# Reading a minibinder interface on a bacterial site-specific integrase, one mutation at a time

## The surface being covered

The target is a site-specific integrase from Bacteria, a member of a family of enzymes that cut and rejoin DNA. The binder covers a patch made mostly of helices, with a few loops at the edges. The middle of the patch is greasy, and charged residues sit around it. The sequence used may be only one domain of the protein.

Target sequence: MGGPRNSPRNGLATLIAYAAGLRAHELLTLARPDERPPDVRPARLEKFDGRPGTDYTVVGKGGLVRVVRIPDDLAARLEERRLDEPVRVSDREIRYQSRYDIAGGEAWSRSFSRASESALGWSRGAHGLRHSYAQERMAELQRGIRYDDALEVVSQELGHFRPGITREYLR

The binder is a 68-residue minibinder, and both of its long helices touch the target.

Starting binder: QEEDEEDEDDERFFRDLRIAFALYDRAMEIQDILASGGLSSEEREELEAEREILHALWVEFADAVIDQ

Predicted starting complex, target first:
Amino acid sequence: MGGPRNSPRNGLATLIAYAAGLRAHELLTLARPDERPPDVRPARLEKFDGRPGTDYTVVGKGGLVRVVRIPDDLAARLEERRLDEPVRVSDREIRYQSRYDIAGGEAWSRSFSRASESALGWSRGAHGLRHSYAQERMAELQRGIRYDDALEVVSQELGHFRPGITREYLR
Amino acid sequence: QEEDEEDEDDERFFRDLRIAFALYDRAMEIQDILASGGLSSEEREELEAEREILHALWVEFADAVIDQ
């Protein structure tokens, strides 16, 4: 009825997924930096260059914890929805401890994909948001660094294990 | 009737979302141009003014997406 598109939980999830390049399940794993240490993988200095915001961590594929950056305006809205206690959320048979009242996971992804195709003709659905992030960041970074270096930076921002995966997001 | 209201709500949501995305993308592009250097004082001032306007509109449309 009012669906995911008309609730604060879902509107916020969609904006954050776009602005920070998050996977659907990663929305369910957001944590403040002091609540969970990120992976020890060395981050490139250019990570998030040109994009101010508030840092969080998410748990990506393989259980890897990475830093993500959310625009301050959206981070403020996210913190308004901080839960007193984490809520257990199941997604694709995995249980997550969600710290925020925010949509995510396969339910959000499928609902967004159906609605965006119906309303806008978008064929890529929710995963298209990560493609858009990759393309925008590459354009931004390449003003200052070479393609291969930018590709590695965007790979780290998206939580890809290697830059080759990121290259597929640019097609 | 109820389906018609949902269709109008969906269309408004995605219209606002599309606008929010475009405003955000342009604001980030301007911020990157400003960081690159090579601008005259006048060019920098004009872009900074544009970015401030885009940011205010971004907040307005982002809030509409969230609060509707």

In helix 1, the binder's F14 lay among the target's F112, A115, S116, A119 and L120, while L17 and F21 continued the greasy strip towards the target's L15, Y18 and L129. In helix 2, the binder's W58, V65 and I66 covered the target's L15, L74, G11, L12 and P8. Charged pairs framed this core: binder D10 with target R5, binder E29 and D32 with target R143, and binder D63 and D67 with target R77.

All structures here are models, and whether a mutation helped or hurt binding was likewise computed; nobody has checked it at the bench. Each round changed the current baseline, which moved only when a variant was predicted to be better.

## Position 18 on helix 1 and the R77 corner

The first round was R18M. Carrying it, the complex with the target appeared far less stable than the baseline, so the mutation was dropped. R18 sits in helix 1 and had no steady contact with the target in the starting model. With M18, the modelling no longer settled on a definite placement for the binder. The swap removes a positive charge, but the contacts don't explain so large a predicted loss.

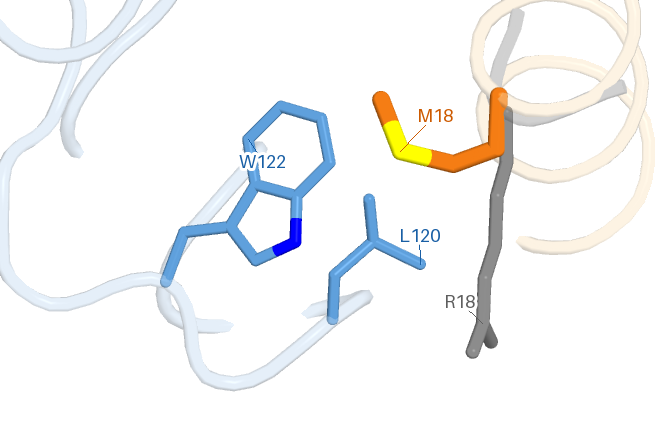
R18M, with the old side chain in gray, the new one in orange and the target's L120 and W122 in blue; the variant is laid onto the earlier design's pose. Only one of the repeated predictions is pictured each time, with dashes for its possible hydrogen bonds; the discussion ignores those that don't recur across predictions.

Next came D63Y, in helix 2. Binding to the target probably deteriorated, and by a wide margin, so the baseline stayed put. The binder's D63 had formed a salt bridge with the target's R77. Tyrosine has no negative charge to offer that arginine, which may be why the model lost a dependable binding pose.

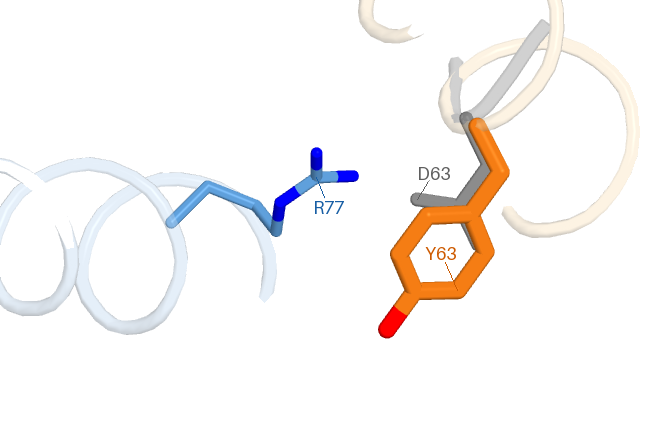
D63Y beside the target's R77, with the variant laid onto the earlier design's pose.

## The start of helix 1 and the back of helix 2

With E2N, the binder may well bind the target just as before, according to the prediction, and the mutation was not carried forward. E2 is near the start of helix 1 and had no steady contact with the target; neither did N2. With nothing at the interface gained or lost here, a neutral forecast is unsurprising.

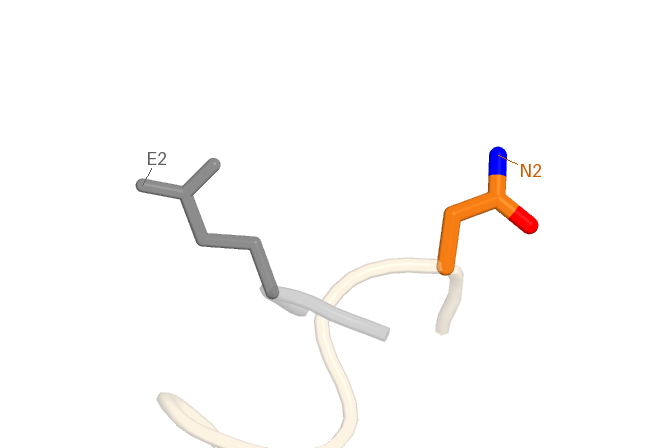
E2N, with the old binder laid onto the new pose; no target residue is close enough to be drawn.

The following round tested A56R in helix 2. The complex appeared more stable than the baseline in the prediction, so R56 was kept and became part of the new baseline. Neither A56 nor R56 had a steady contact with the target. The one recorded gain was elsewhere: the binder's R18 now lay against the target's L120. That is thin evidence, and the contacts leave most of the predicted improvement unexplained.

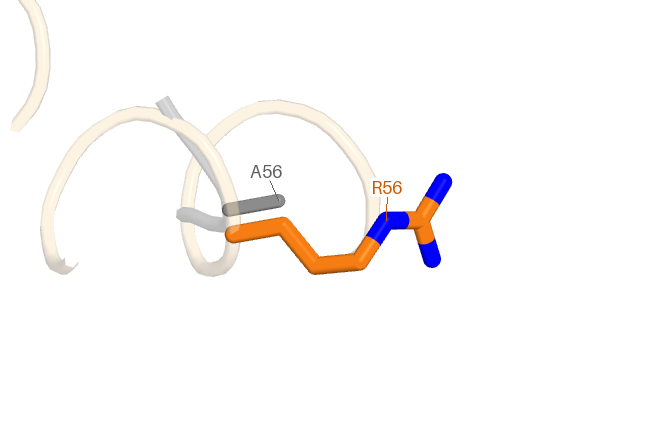
A56R in close-up; no target residue is close enough to be drawn.

## The middle of helix 1

For the Y24L variant, tried on the baseline with R56, binding to the target probably deteriorated badly, and Y24 was retained. Its ring had rested on the target's A19 and P71. L24 had no steady contact with the target, and the whole binder was modelled in a different pose. Leucine is greasy but lacks the larger aromatic ring, so it may not have been able to hold that spot.

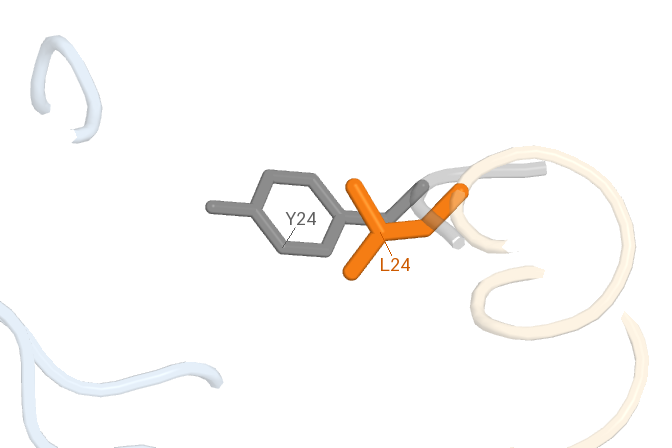
Y24L, with the old binder laid onto the new pose; no target residue is close enough to be drawn.

With A20I, the binder may well bind the target much less avidly, and the baseline was unchanged. A20 only grazed the target's L15. Isoleucine is also nonpolar but much bulkier, and the model found no reliable placement for it. Lack of room beside L15 is a plausible reason, though the contacts can't prove it.

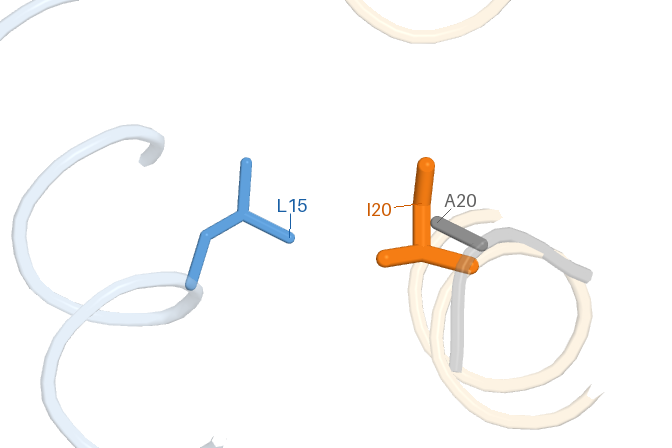
A20I near the target's L15, with the variant laid onto the earlier design's pose.

One turn along from L17, F21W was next. Carrying it, the complex appeared far less stable than the baseline, and F21 stayed. The phenylalanine had been in contact with the target's Y18 and L129. Tryptophan keeps the aromatic character but is larger, and the prediction became too uncertain to assign it any contacts. Its extra size may be the problem.

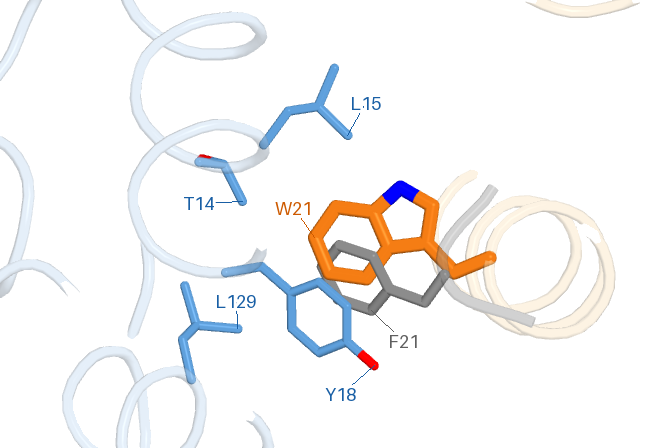
F21W with the target's T14, L15, Y18 and L129, the variant laid onto the earlier design's pose.

## V59, F14 and E6 on the two helices

For V59T, in helix 2, binding to the target probably deteriorated sharply, so the valine was kept. V59 made only a marginal contact with the target's D73. Threonine is similar in size but adds a polar hydroxyl, and the binder lost its well-defined pose. Such a weak contact doesn't account for a drop this large.

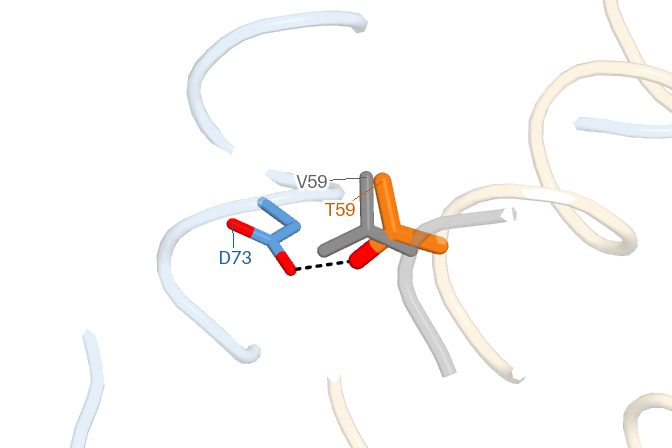
V59T beside the target's D73.

With F14E, the binder may well bind the target far less avidly, and this mutation was also left behind. F14 was surrounded by the target's F112, A115, S116, A119 and L120. Glutamate would put a negative charge into that largely greasy pocket, a likely reason why the model could no longer place the binder with confidence.

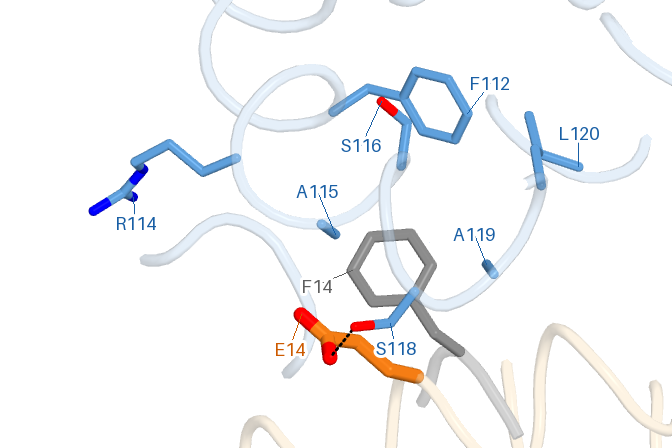
F14E with the target's F112, R114, A115, S116, S118, A119 and L120.

Then came E6D, nearer the start of helix 1. The complex appeared about as stable as the baseline, which therefore stayed as it was. E6 had brushed the target's M1 and G2; D6 brushed N6 instead. Elsewhere, the binder's F13 gained a contact with the target's G11, while E29 lost its salt bridge with R143. The charge at position 6 was preserved, which fits the neutral forecast, and the other changes may have offset each other.

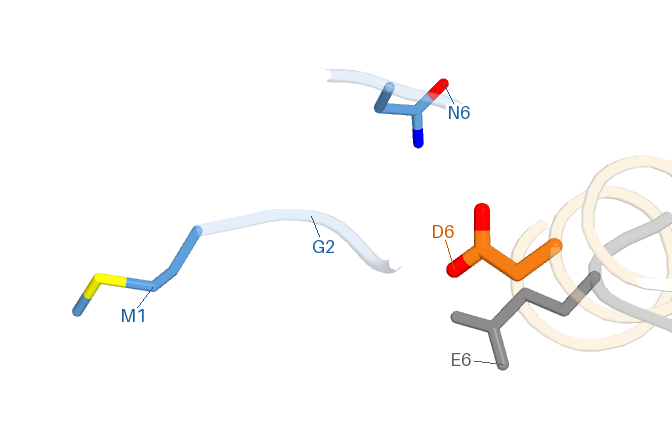
E6D near the target's M1, G2 and N6.

## The far end of helix 2

For the V65S variant, binding to the target probably deteriorated by a large margin, and V65 remained. It had covered the target's G11 and L15. Serine is smaller and polar, a poor substitute against a leucine, and that may be why the prediction had no firm pose to offer.

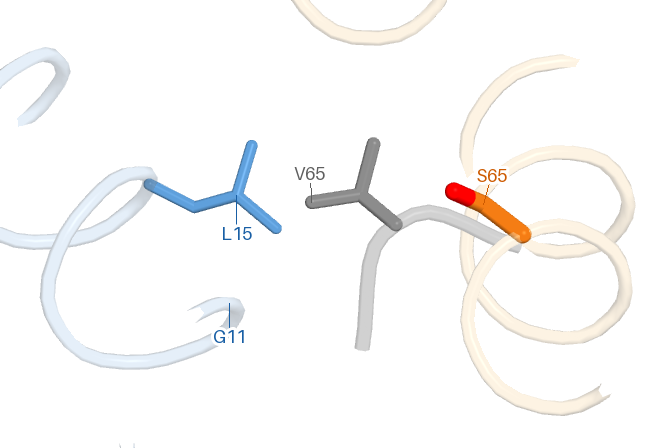
V65S with the target's G11 and L15, the variant laid onto the earlier design's pose.

Its neighbour was tested with I66V. The binder may well bind the target much less avidly with this mutation, so the isoleucine was kept. I66 touched the target's P8, L12, L15 and R77. Valine is just as greasy but slightly smaller, and it may fill the site less well. Even so, the binder's position became unclear in the model, a bigger effect than such a small trim would suggest.

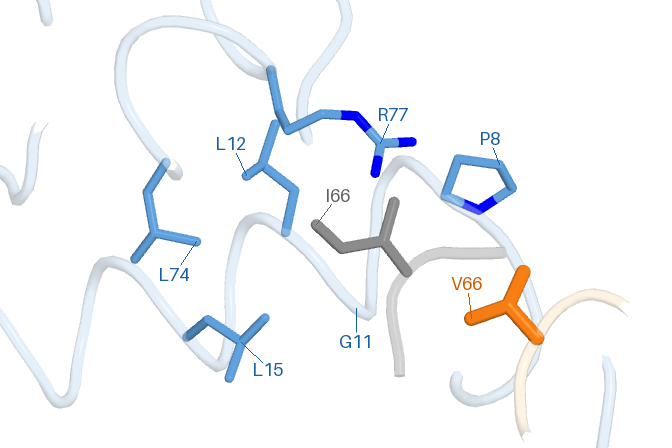
I66V with the target's P8, G11, L12, L15, L74 and R77, the variant laid onto the earlier design's pose.

## Along helix 1, between the target's R5 and R143

F21 came up again, this time as F21Y. Carrying it, the complex appeared far less stable than the baseline, and the phenylalanine stayed. Y21 was modelled in a different pose, against the target's V59, I94 and Y96, with its side chain hydrogen-bonded to the backbone of the target's Q97. The added hydroxyl may suit the original greasy site poorly; the new hydrogen bond did not rescue the prediction.

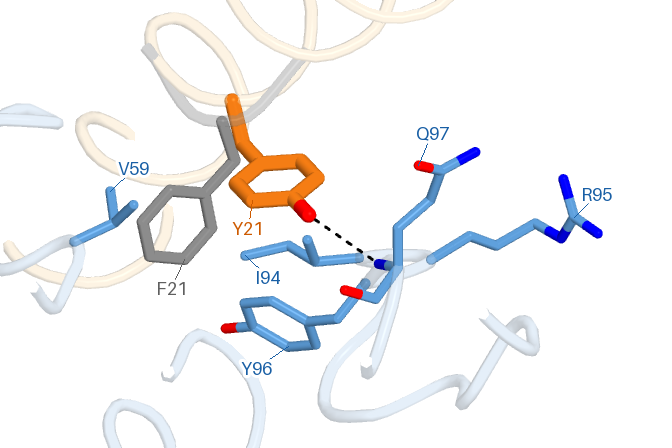
F21Y with the target's V59, I94, R95, Y96 and Q97, the old binder laid onto the new pose.

For D10L, binding to the target probably improved, and L10 joined R56 in the baseline. D10 had formed a salt bridge with the target's R5. L10 gave that up and lay against A115 instead, while the binder's F13 gained contact with the target's G11 and F21 with L15. Trading a charged pair for more greasy contact is a reasonable explanation.

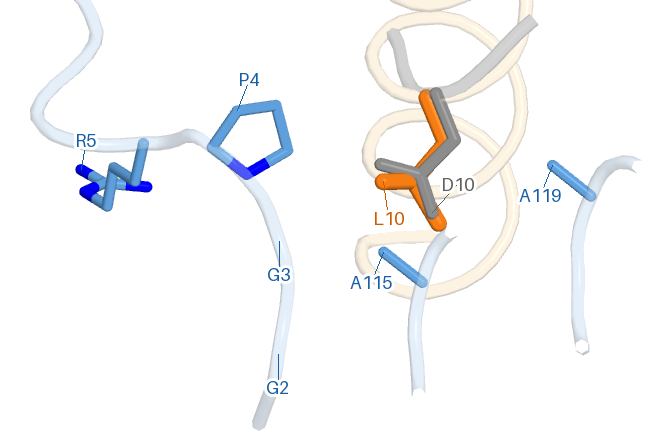
D10L with the target's G2, G3, P4, R5, A115 and A119.

On this new baseline, F21M was tried. With it, the binder may well bind the target just as before, and F21 was left in place. M21 still touched Y18 but lost L15 and L129, and the binder's F13 and L17 also lost contacts, with G11 and L15 respectively. Methionine is nonpolar and flexible, which may let it do an adequate job here despite the thinner contacts.

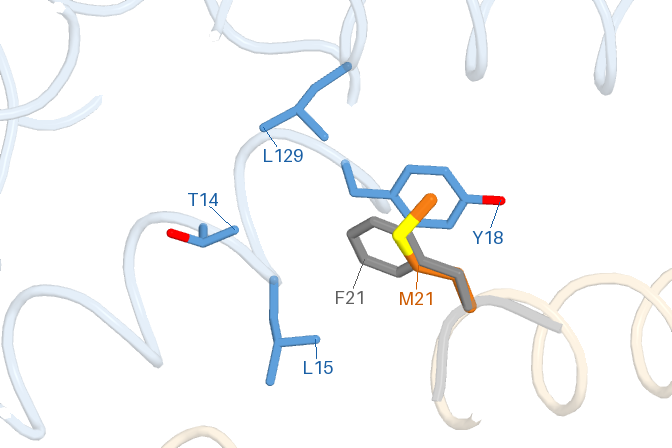
F21M with the target's T14, L15, Y18 and L129.

The next round was D32A, towards the end of helix 1. The complex appeared more stable than the baseline, so A32 was carried forward. D32 had a salt bridge with the target's R143; A32 touched E140 instead, and the binder's I33 moved against R143. Two contacts were lost, F13 with G11 and F21 with L15. Removing a negative charge close to the target's acidic E140 may have outweighed the lost salt bridge.

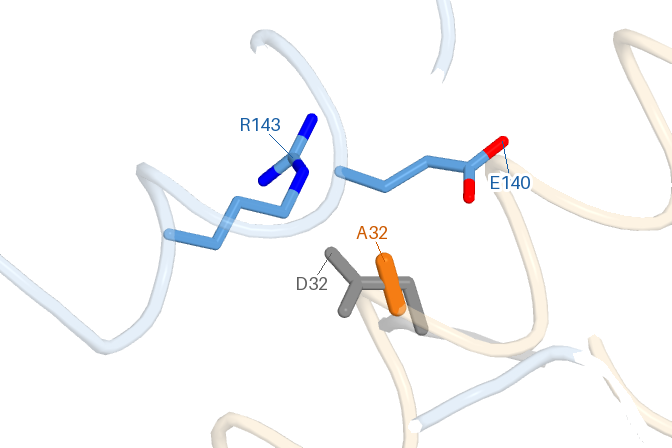
D32A with the target's E140 and R143.

That variant is the best design overall, carrying A56R, D10L and D32A. It is predicted to bind far better than the starting binder, with a confidently modelled interface.

Final binder: QEEDEEDEDLERFFRDLRIAFALYDRAMEIQAILASGGLSSEEREELEAEREILHRLWVEFADAVIDQ

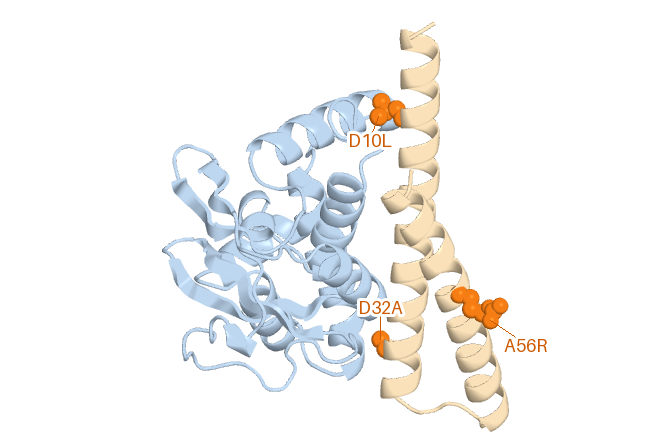
The whole final complex, with the target in pale blue, the binder in pale orange and the side chains that differ from the start shown as orange spheres.

## What this target wants from a binder

The predictions favor a greasy core with well-fitted side chains. On helix 1, that means an aromatic at F14, never a charge, and a large ring at Y24 over the target's A19 and P71. Position 21 favors phenylalanine, with methionine a predicted equal on the later baseline; tryptophan and tyrosine both fared badly on the earlier one. Position 20 is best kept small. On helix 2, V65 and I66 should stay greasy and close to their present size, and V59 is best left alone, though the reason is less clear.

Charge needs judging place by place. An acid at D63 facing the target's R77 looks worth keeping, whereas the acids at 10 and 32 were predicted to be better replaced by L10 and A32, even though each had a salt bridge. In the final model, the binder's E6 pairs with R5 and E29 with R143, so both arginines still have a partner. R18 and R56 are favored too, but their contacts don't say why, so treat those two as observations rather than rules.